Researcher: The target is UPF0213 protein SAG0778 from Streptococcus agalactiae serotype V.

Target sequence: MIKVPAYMYVLECSDGTLYTGYTTDVKRRLNTHNTGKGAKYTRARLPVKLLYSEAFNSKQEAMRAEALFKQKTRQAKLTYIKQHKNEQ

Starting minibinder: MTLIEQLGALLRRLINSDKSLERKQELFYEIMDWFFNEAERRGIEFSDEQKDAIENMHDHVSHKFFGR

Predicted complex (target, then binder):
């Protein structure tokens, strides 16, 4: 059984701000952002770098996780990433 | 009208609707669930360019309803 994973991911933009997104392929999506074909927010703040990603069993779960993450403060986002990178 | 074009039209209508933010958030998930279930039912495999378009649409709406 092969499942195509879905991801929530977090970018650090050139101005130091964080951007949260959803994708089925983190490497492709990072390239899309850095070539100026992604969101308006990141196009104004290139280059971006991948700070964190997390895989989910469904697109629905990844999208819900992405939405919940967006609602966190910057400090909560950074704390979450620090804790979950250590558990990966 | 392609399935991706239908998604775009539904999302634009949702953004422009008079519904509450909470209801828009709920409907956003229902629209995305419908879209992916329908694509699967039809046996559609999206190209990388189509996947990026879908993810751009998702990101745009998610940004408006939930933040960045």
């Amino acid at each position: 059984m092969i499942k195509v994973p879905a991801y929530m991911y977090v970018l650090e933009c050139s101005d130091g701000t964080l951007y949260t997104g959803y994708t089925t392929d983190v490497k492709r999506r990072l390239n899309t952002h850095n070539t100026g074909k992604g969101a308006k927010y990141t196009r104004a703040r290139l280059p971006v770098k991948l700070l964190y990603s997390e895989a989910f069993n469904s697109k629905q779960e990844a999208m819900r996780a992405e939405a919940l993450f967006k609602q966190k403060t910057r400090q909560a986002k950074l704390t979450y990433i620090k804790q979950h990178k250590n558990e990966q | 009208m392609t399935l991706i074009e239908q998604l775009g039209a539904l999302l634009r209508r949702l953004i422009n609707s008079d519904k509450s933010l909470e209801r828009k958030q709920e409907l956003f998930y229902e629209i995305m669930d419908w879209f992916f279930n329908e694509a699967e039912r039809r046996g559609i495999e999206f190209s990388d360019e189509q996947k990026d378009a879908i993810e751009n649409m998702h990101d745009h709406v998610s940004h408006k309803f939930f933040g960045r």

Modeller: All structures and binding effects here are predicted, with no binder made or tested.

Researcher: The first binder mutant has histidine in place of Asp52, asparagine in place of Glu55 and tyrosine in place of Asn56. What happens?

Modeller: Both acids pair with target Arg28 and Arg29, and Asn56 hydrogen-bonds to Arg29. Predicted affinity is far lower than for the start, which is the reference until a mutant surpasses it. No reliable pose emerges, possibly because the arginines lose their partners.

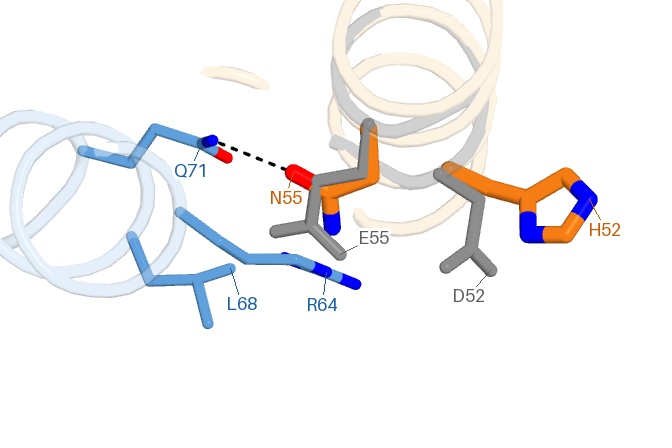
Asparagine at 55 and histidine at 52 (orange), with the old side chains (gray) overlaid on the new pose, near target Arg64, Leu68 and Gln71 (blue). These views use one predicted model apiece and draw its polar contacts as dashes; the text counts only contacts that most of the models share.

Researcher: And serine in place of Asp52, threonine in place of Glu55 and valine in place of His58?

Modeller: Alongside those acids, His58 rests against target Tyr22 and Met63. Predicted affinity decreases sharply. The pose is again uncertain, and the missing acids are the common suspect.

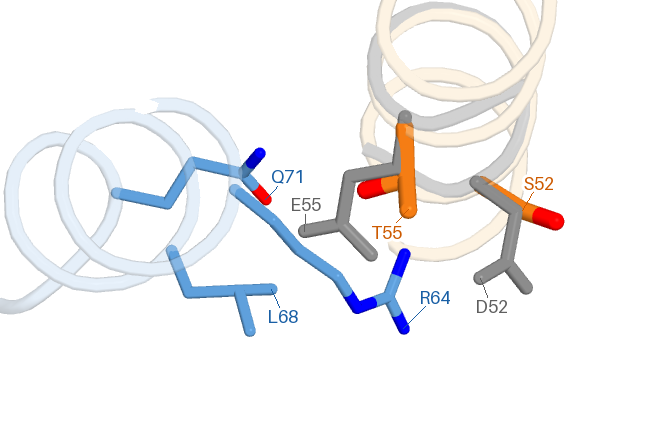
Threonine at 55 and serine at 52, old binder overlaid, near target Arg64, Leu68 and Gln71.

Researcher: What about tyrosine in place of Asp48, leucine in place of Phe66 and methionine in place of Arg68?

Modeller: Asp48 touches target Arg28, Phe66 covers target Ala67 and Lys70, and Arg68 hydrogen-bonds to target Thr20 and Tyr41. Predicted affinity is about the same. Most packing survives, as do the Thr20 bonds, which use the binder's backbone.

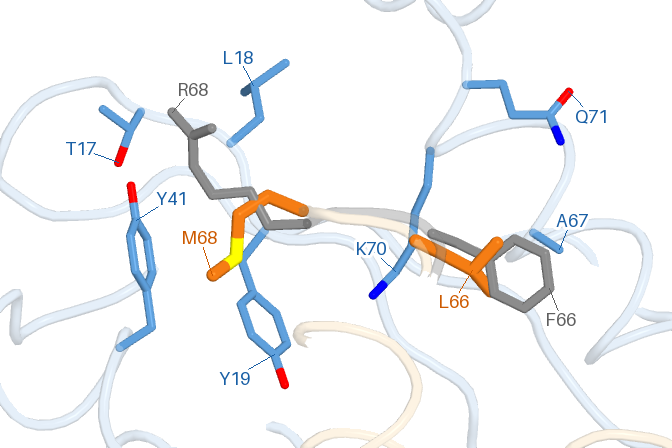
Methionine at 68 and leucine at 66, near target Tyr19, Tyr41, Ala67 and Lys70.

Researcher: Aspartate in place of Asn56?

Modeller: Asn56 bonds to target Arg29 and the Lys37 backbone. Predicted affinity decreases slightly. Aspartate forms a salt bridge with Arg29 but loses the backbone bond, perhaps because it lacks the amide's hydrogen donor.

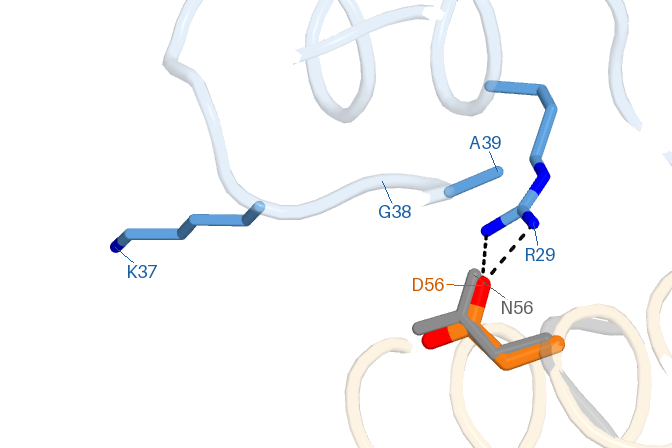
Aspartate at 56, near target Arg29, Lys37 and Gly38.

Researcher: How about tyrosine in place of Lys51, leucine in place of His58 and tyrosine in place of Arg68?

Modeller: Lys51 meets target Arg28, His58 target Tyr22 and Met63, and Arg68 target Thr20 and Tyr41. Predicted affinity is much lower. Leucine keeps histidine's packing, but Tyr51 shifts to target Thr24, binder Tyr29 leaves target Met63 and Arg64, and binder Ser62 releases target Glu66. The fit seems broadly disturbed, with no single change clearly responsible.

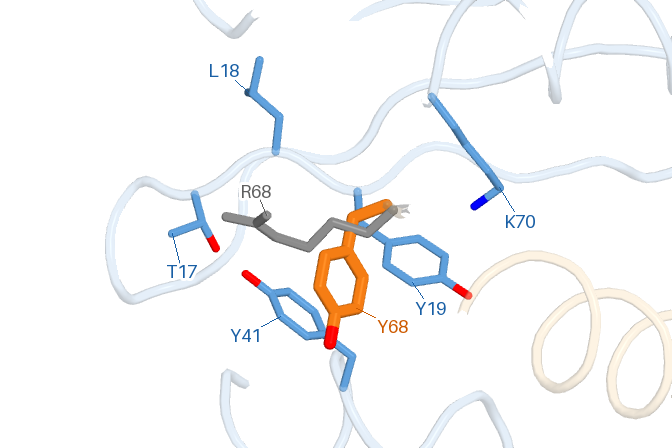
Tyrosine at 68, near target Tyr19, Tyr41 and Lys70.

Researcher: Aspartate in place of Arg68, the partner of target Thr20 and Tyr41?

Modeller: Predicted affinity hardly moves. Aspartate keeps the same contacts, suggesting that charge matters little here.

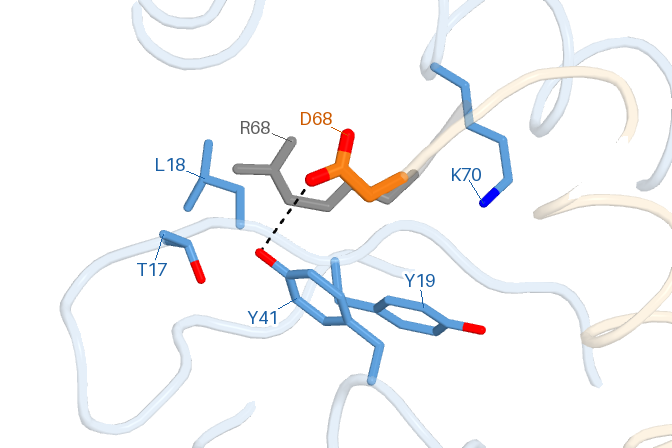
Aspartate at 68, near target Tyr19, Tyr41 and Lys70.

Researcher: And proline in place of that same Arg68?

Modeller: Predicted affinity increases, and this becomes the reference. Proline gives up the hydrogen bonds but lies against target Tyr41, joined by binder His63. Its rigid ring may settle the chain's end, though the contacts don't fully explain the gain.

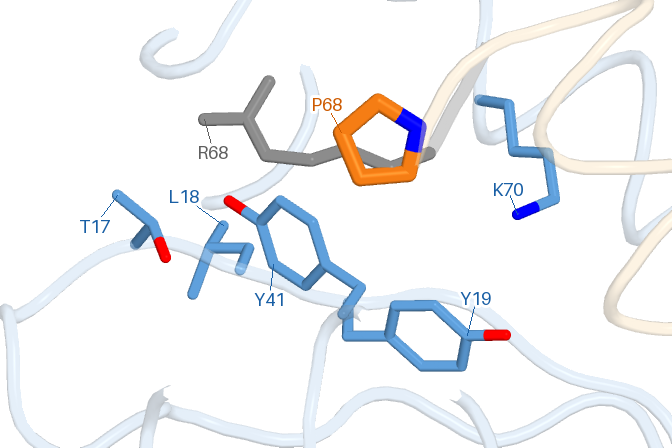
Proline at 68, near target Tyr19, Tyr41 and Lys70.

Researcher: What of glutamine in place of Phe36, tryptophan in place of His58 and isoleucine in place of Phe66?

Modeller: Phe36 covers target Lys59 and Met63, His58 target Tyr22 and Met63, and Phe66 target Ala67 and Lys70. Predicted affinity is lower. That packing persists, with added hydrogen bonds to target Lys59 and Glu66, so the contacts offer no clear explanation.

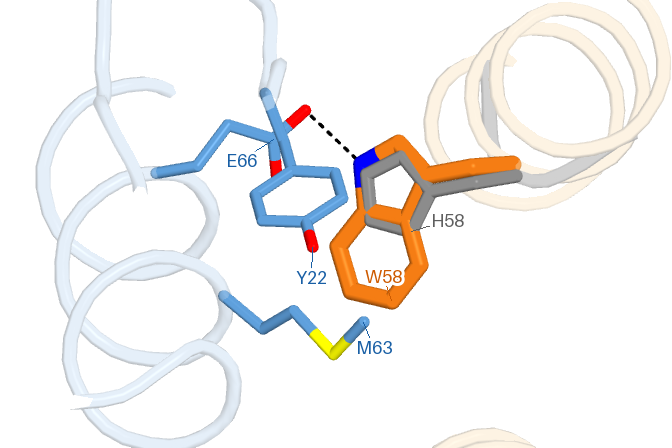
Tryptophan at 58, near target Tyr22, Met63 and Glu66.

Researcher: Glutamate in place of Phe36, serine in place of Glu55 and tyrosine in place of Gly67?

Modeller: Phe36 sits on target Lys59 and Met63. Glu55 bonds to target Thr23, Thr24, Arg28 and Arg29, and Gly67's backbone to target Lys70. Predicted affinity decreases greatly. Glu36 pairs with Lys59 but leaves Met63, while Ser55 and Tyr67 only graze the target. Serine is probably too short for glutamate's network, though any of the changes could contribute.

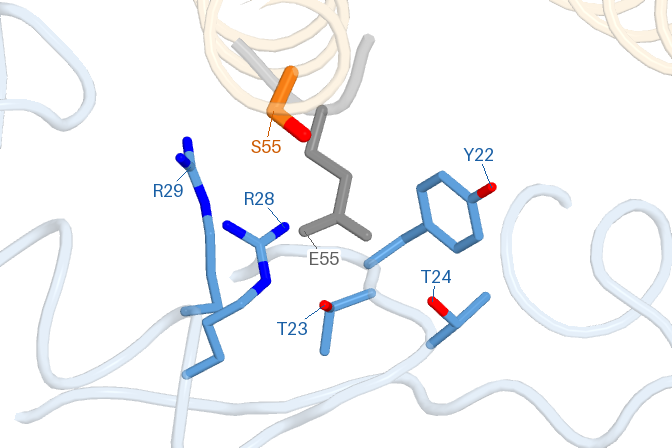
Serine at 55, near target Thr23, Thr24, Arg28 and Arg29.

Researcher: Phenylalanine in place of Tyr29, leucine in place of Phe36 and aspartate in place of Asn56?

Modeller: Tyr29 touches target Arg64 and Ala67, Phe36 target Lys59 and Met63, and Asn56 target Arg29, Lys37 and Gly38. Predicted affinity is slightly higher, making this the reference. Phe29 keeps its packing, Leu36 adds target Gln60, and Asp56 pairs with Arg29. Aspartate alone is slightly unfavorable, so the nonpolar changes may supply the gain.

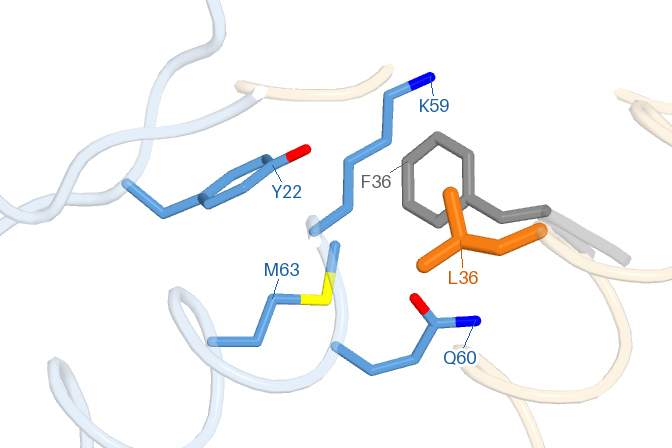
Leucine at 36, near target Lys59, Gln60 and Met63.

Researcher: What about asparagine in place of Leu36, tyrosine in place of Asp48 and glutamine in place of Asp56?

Modeller: Leu36 spans target Lys59, Gln60 and Met63, while the aspartates meet target Arg28 and Arg29 respectively. Predicted affinity is essentially unchanged. Asn36 retains only Lys59, but Gln56 bonds to Arg29 and the target's Gly38 backbone, possibly compensating.

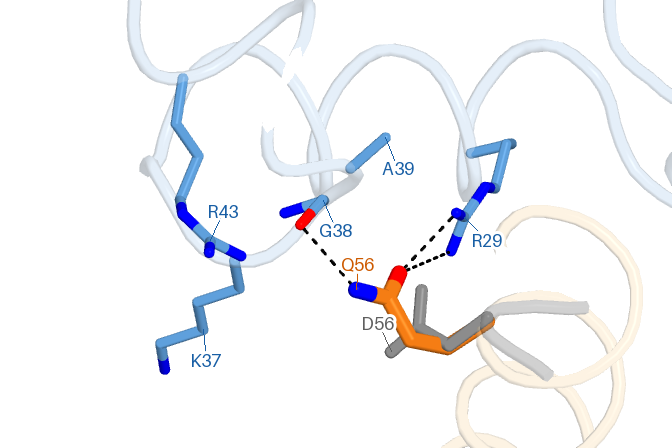
Glutamine at 56, near target Arg29, Lys37 and Gly38.

Researcher: Aspartate in place of Phe29, tryptophan in place of Asp33 and glutamate in place of Ser62?

Modeller: Phe29 leans on target Arg64 and Ala67, Asp33 pairs with that arginine, and Ser62 bonds to target Glu66. There is a large decrease in predicted affinity. Asp29 finds no lasting partner, Trp33 trades the salt bridge for contact with target Gln60, and Glu62 sits beside Glu66. Lost packing and charge repulsion are both plausible causes.

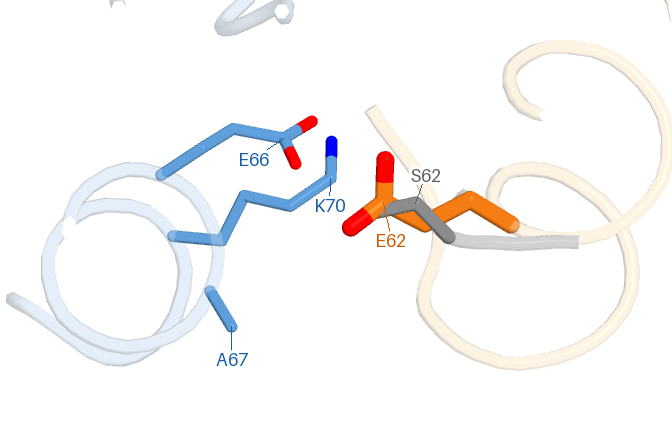
Glutamate at 62, near target Glu66, Ala67 and Lys70.

Researcher: Histidine in place of Leu36, which touches target Lys59, Gln60 and Met63?

Modeller: Predicted affinity stays about level. Histidine still covers Lys59 and Met63, which appears sufficient.

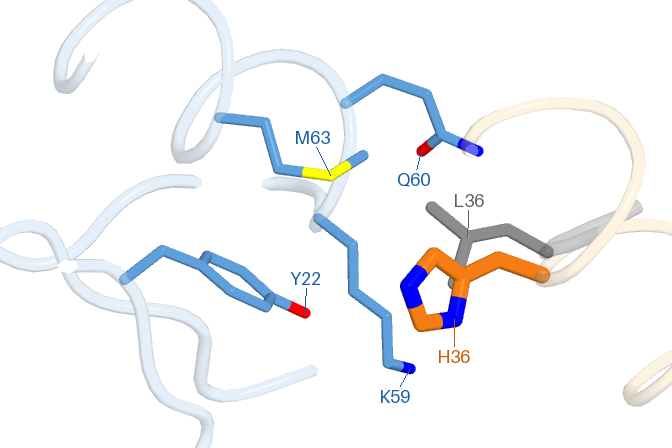
Histidine at 36, near target Lys59, Gln60 and Met63.

Researcher: And tyrosine in place of that Leu36?

Modeller: Again, predicted affinity is similar. Tyrosine keeps target Lys59 and Met63 and bonds to target Tyr22, while binder Asn37 loses its bond to target Gln60. The position seems tolerant.

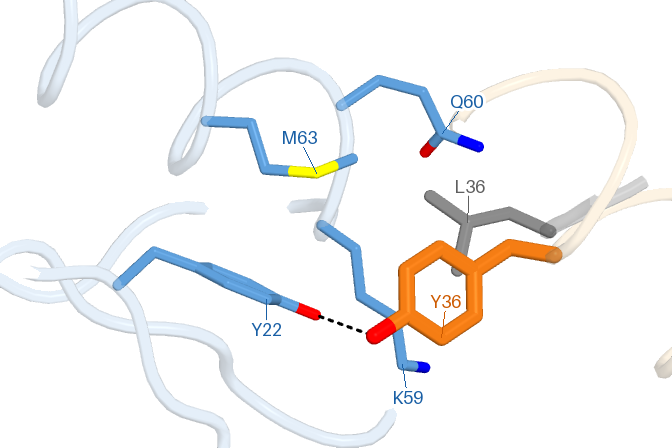
Tyrosine at 36, near target Tyr22, Lys59 and Met63.

Researcher: Glutamine in place of Lys51, tyrosine in place of Asp56 and threonine in place of Asp59?

Modeller: Lys51 lies against the similarly charged target Arg28. Both aspartates pair with target Arg29, and Asp59 also neighbors target Tyr19 and Glu66. Predicted affinity shows little difference. Gln51 makes scant contact, Tyr56 meets target Gly38, and Thr59 bonds to Tyr19. Reduced repulsion may offset the lost salt bridges.

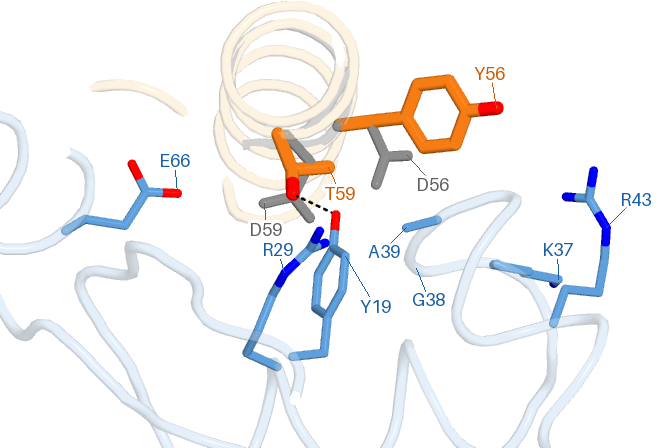
Threonine at 59 and tyrosine at 56, near target Tyr19, Arg29, Gly38 and Glu66.

Researcher: How about asparagine in place of Asp33, asparagine in place of Asp56 and alanine in place of Asp59?

Modeller: Asp33 pairs with target Arg64, and the others with target Arg29. Predicted affinity increases slightly, giving a new reference. Asn33 bonds to target Gln60, Asn56 bonds to Arg29 and the target's Lys37 backbone, and Ala59 just brushes the surface. Removing an acid near target Glu66 may help, but that change isn't isolated.

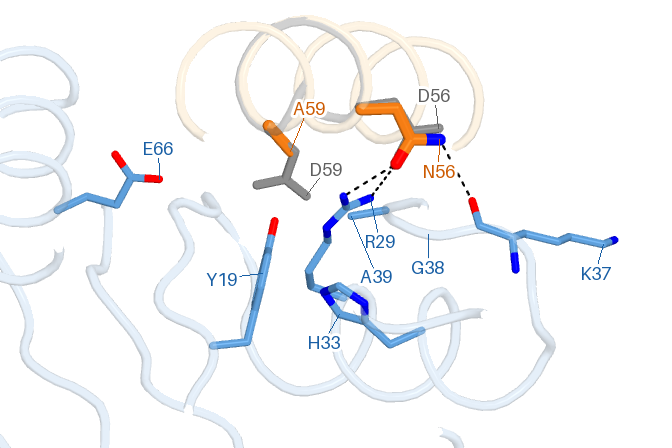
Alanine at 59 and asparagine at 56, near target Tyr19, Arg29, Lys37 and Glu66.

Researcher: Which design ranks highest overall?

Modeller: That latest reference: MTLIEQLGALLRRLINSDKSLERKQELFFEIMNWFLNEAERRGIEFSDEQKDAIENMHAHVSHKFFGP

It differs from the start by Phe29, Asn33, Leu36, Ala59 and Pro68, and its predicted affinity is far higher, with a confidently modelled interface.

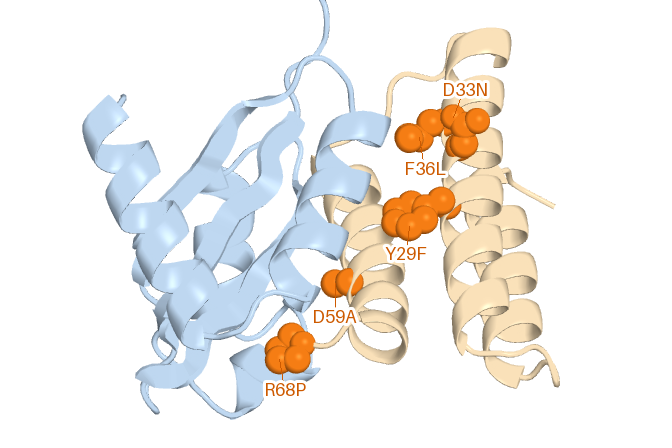
The final complex, target pale blue and binder pale orange, with side chains that differ from the start as orange spheres.

Researcher: What does this target want from a binder?

Modeller: The predictions favor acids at binder positions 52 and 55 facing target Arg28 and Arg29, with glutamate at 55 also reaching target Thr23 and Thr24. Extra acid nearby seems unnecessary: asparagine has a slight edge over aspartate at 56, and alanine is accommodated at 59.

They also favor covering the target's helix from Lys59 to Lys70 with binder Phe29, Met32, Leu36, His58 and Phe66, though histidine or tyrosine serves about equally at 36. A small hydrogen donor at 62 suits target Glu66, and proline is preferred at 68, against target Tyr41.

They disfavor removing the acids at 52 and 55, putting an acid at 29 or 62, and replacing His58 or Gly67. Those cautions all come from combined changes, so each position's share remains uncertain.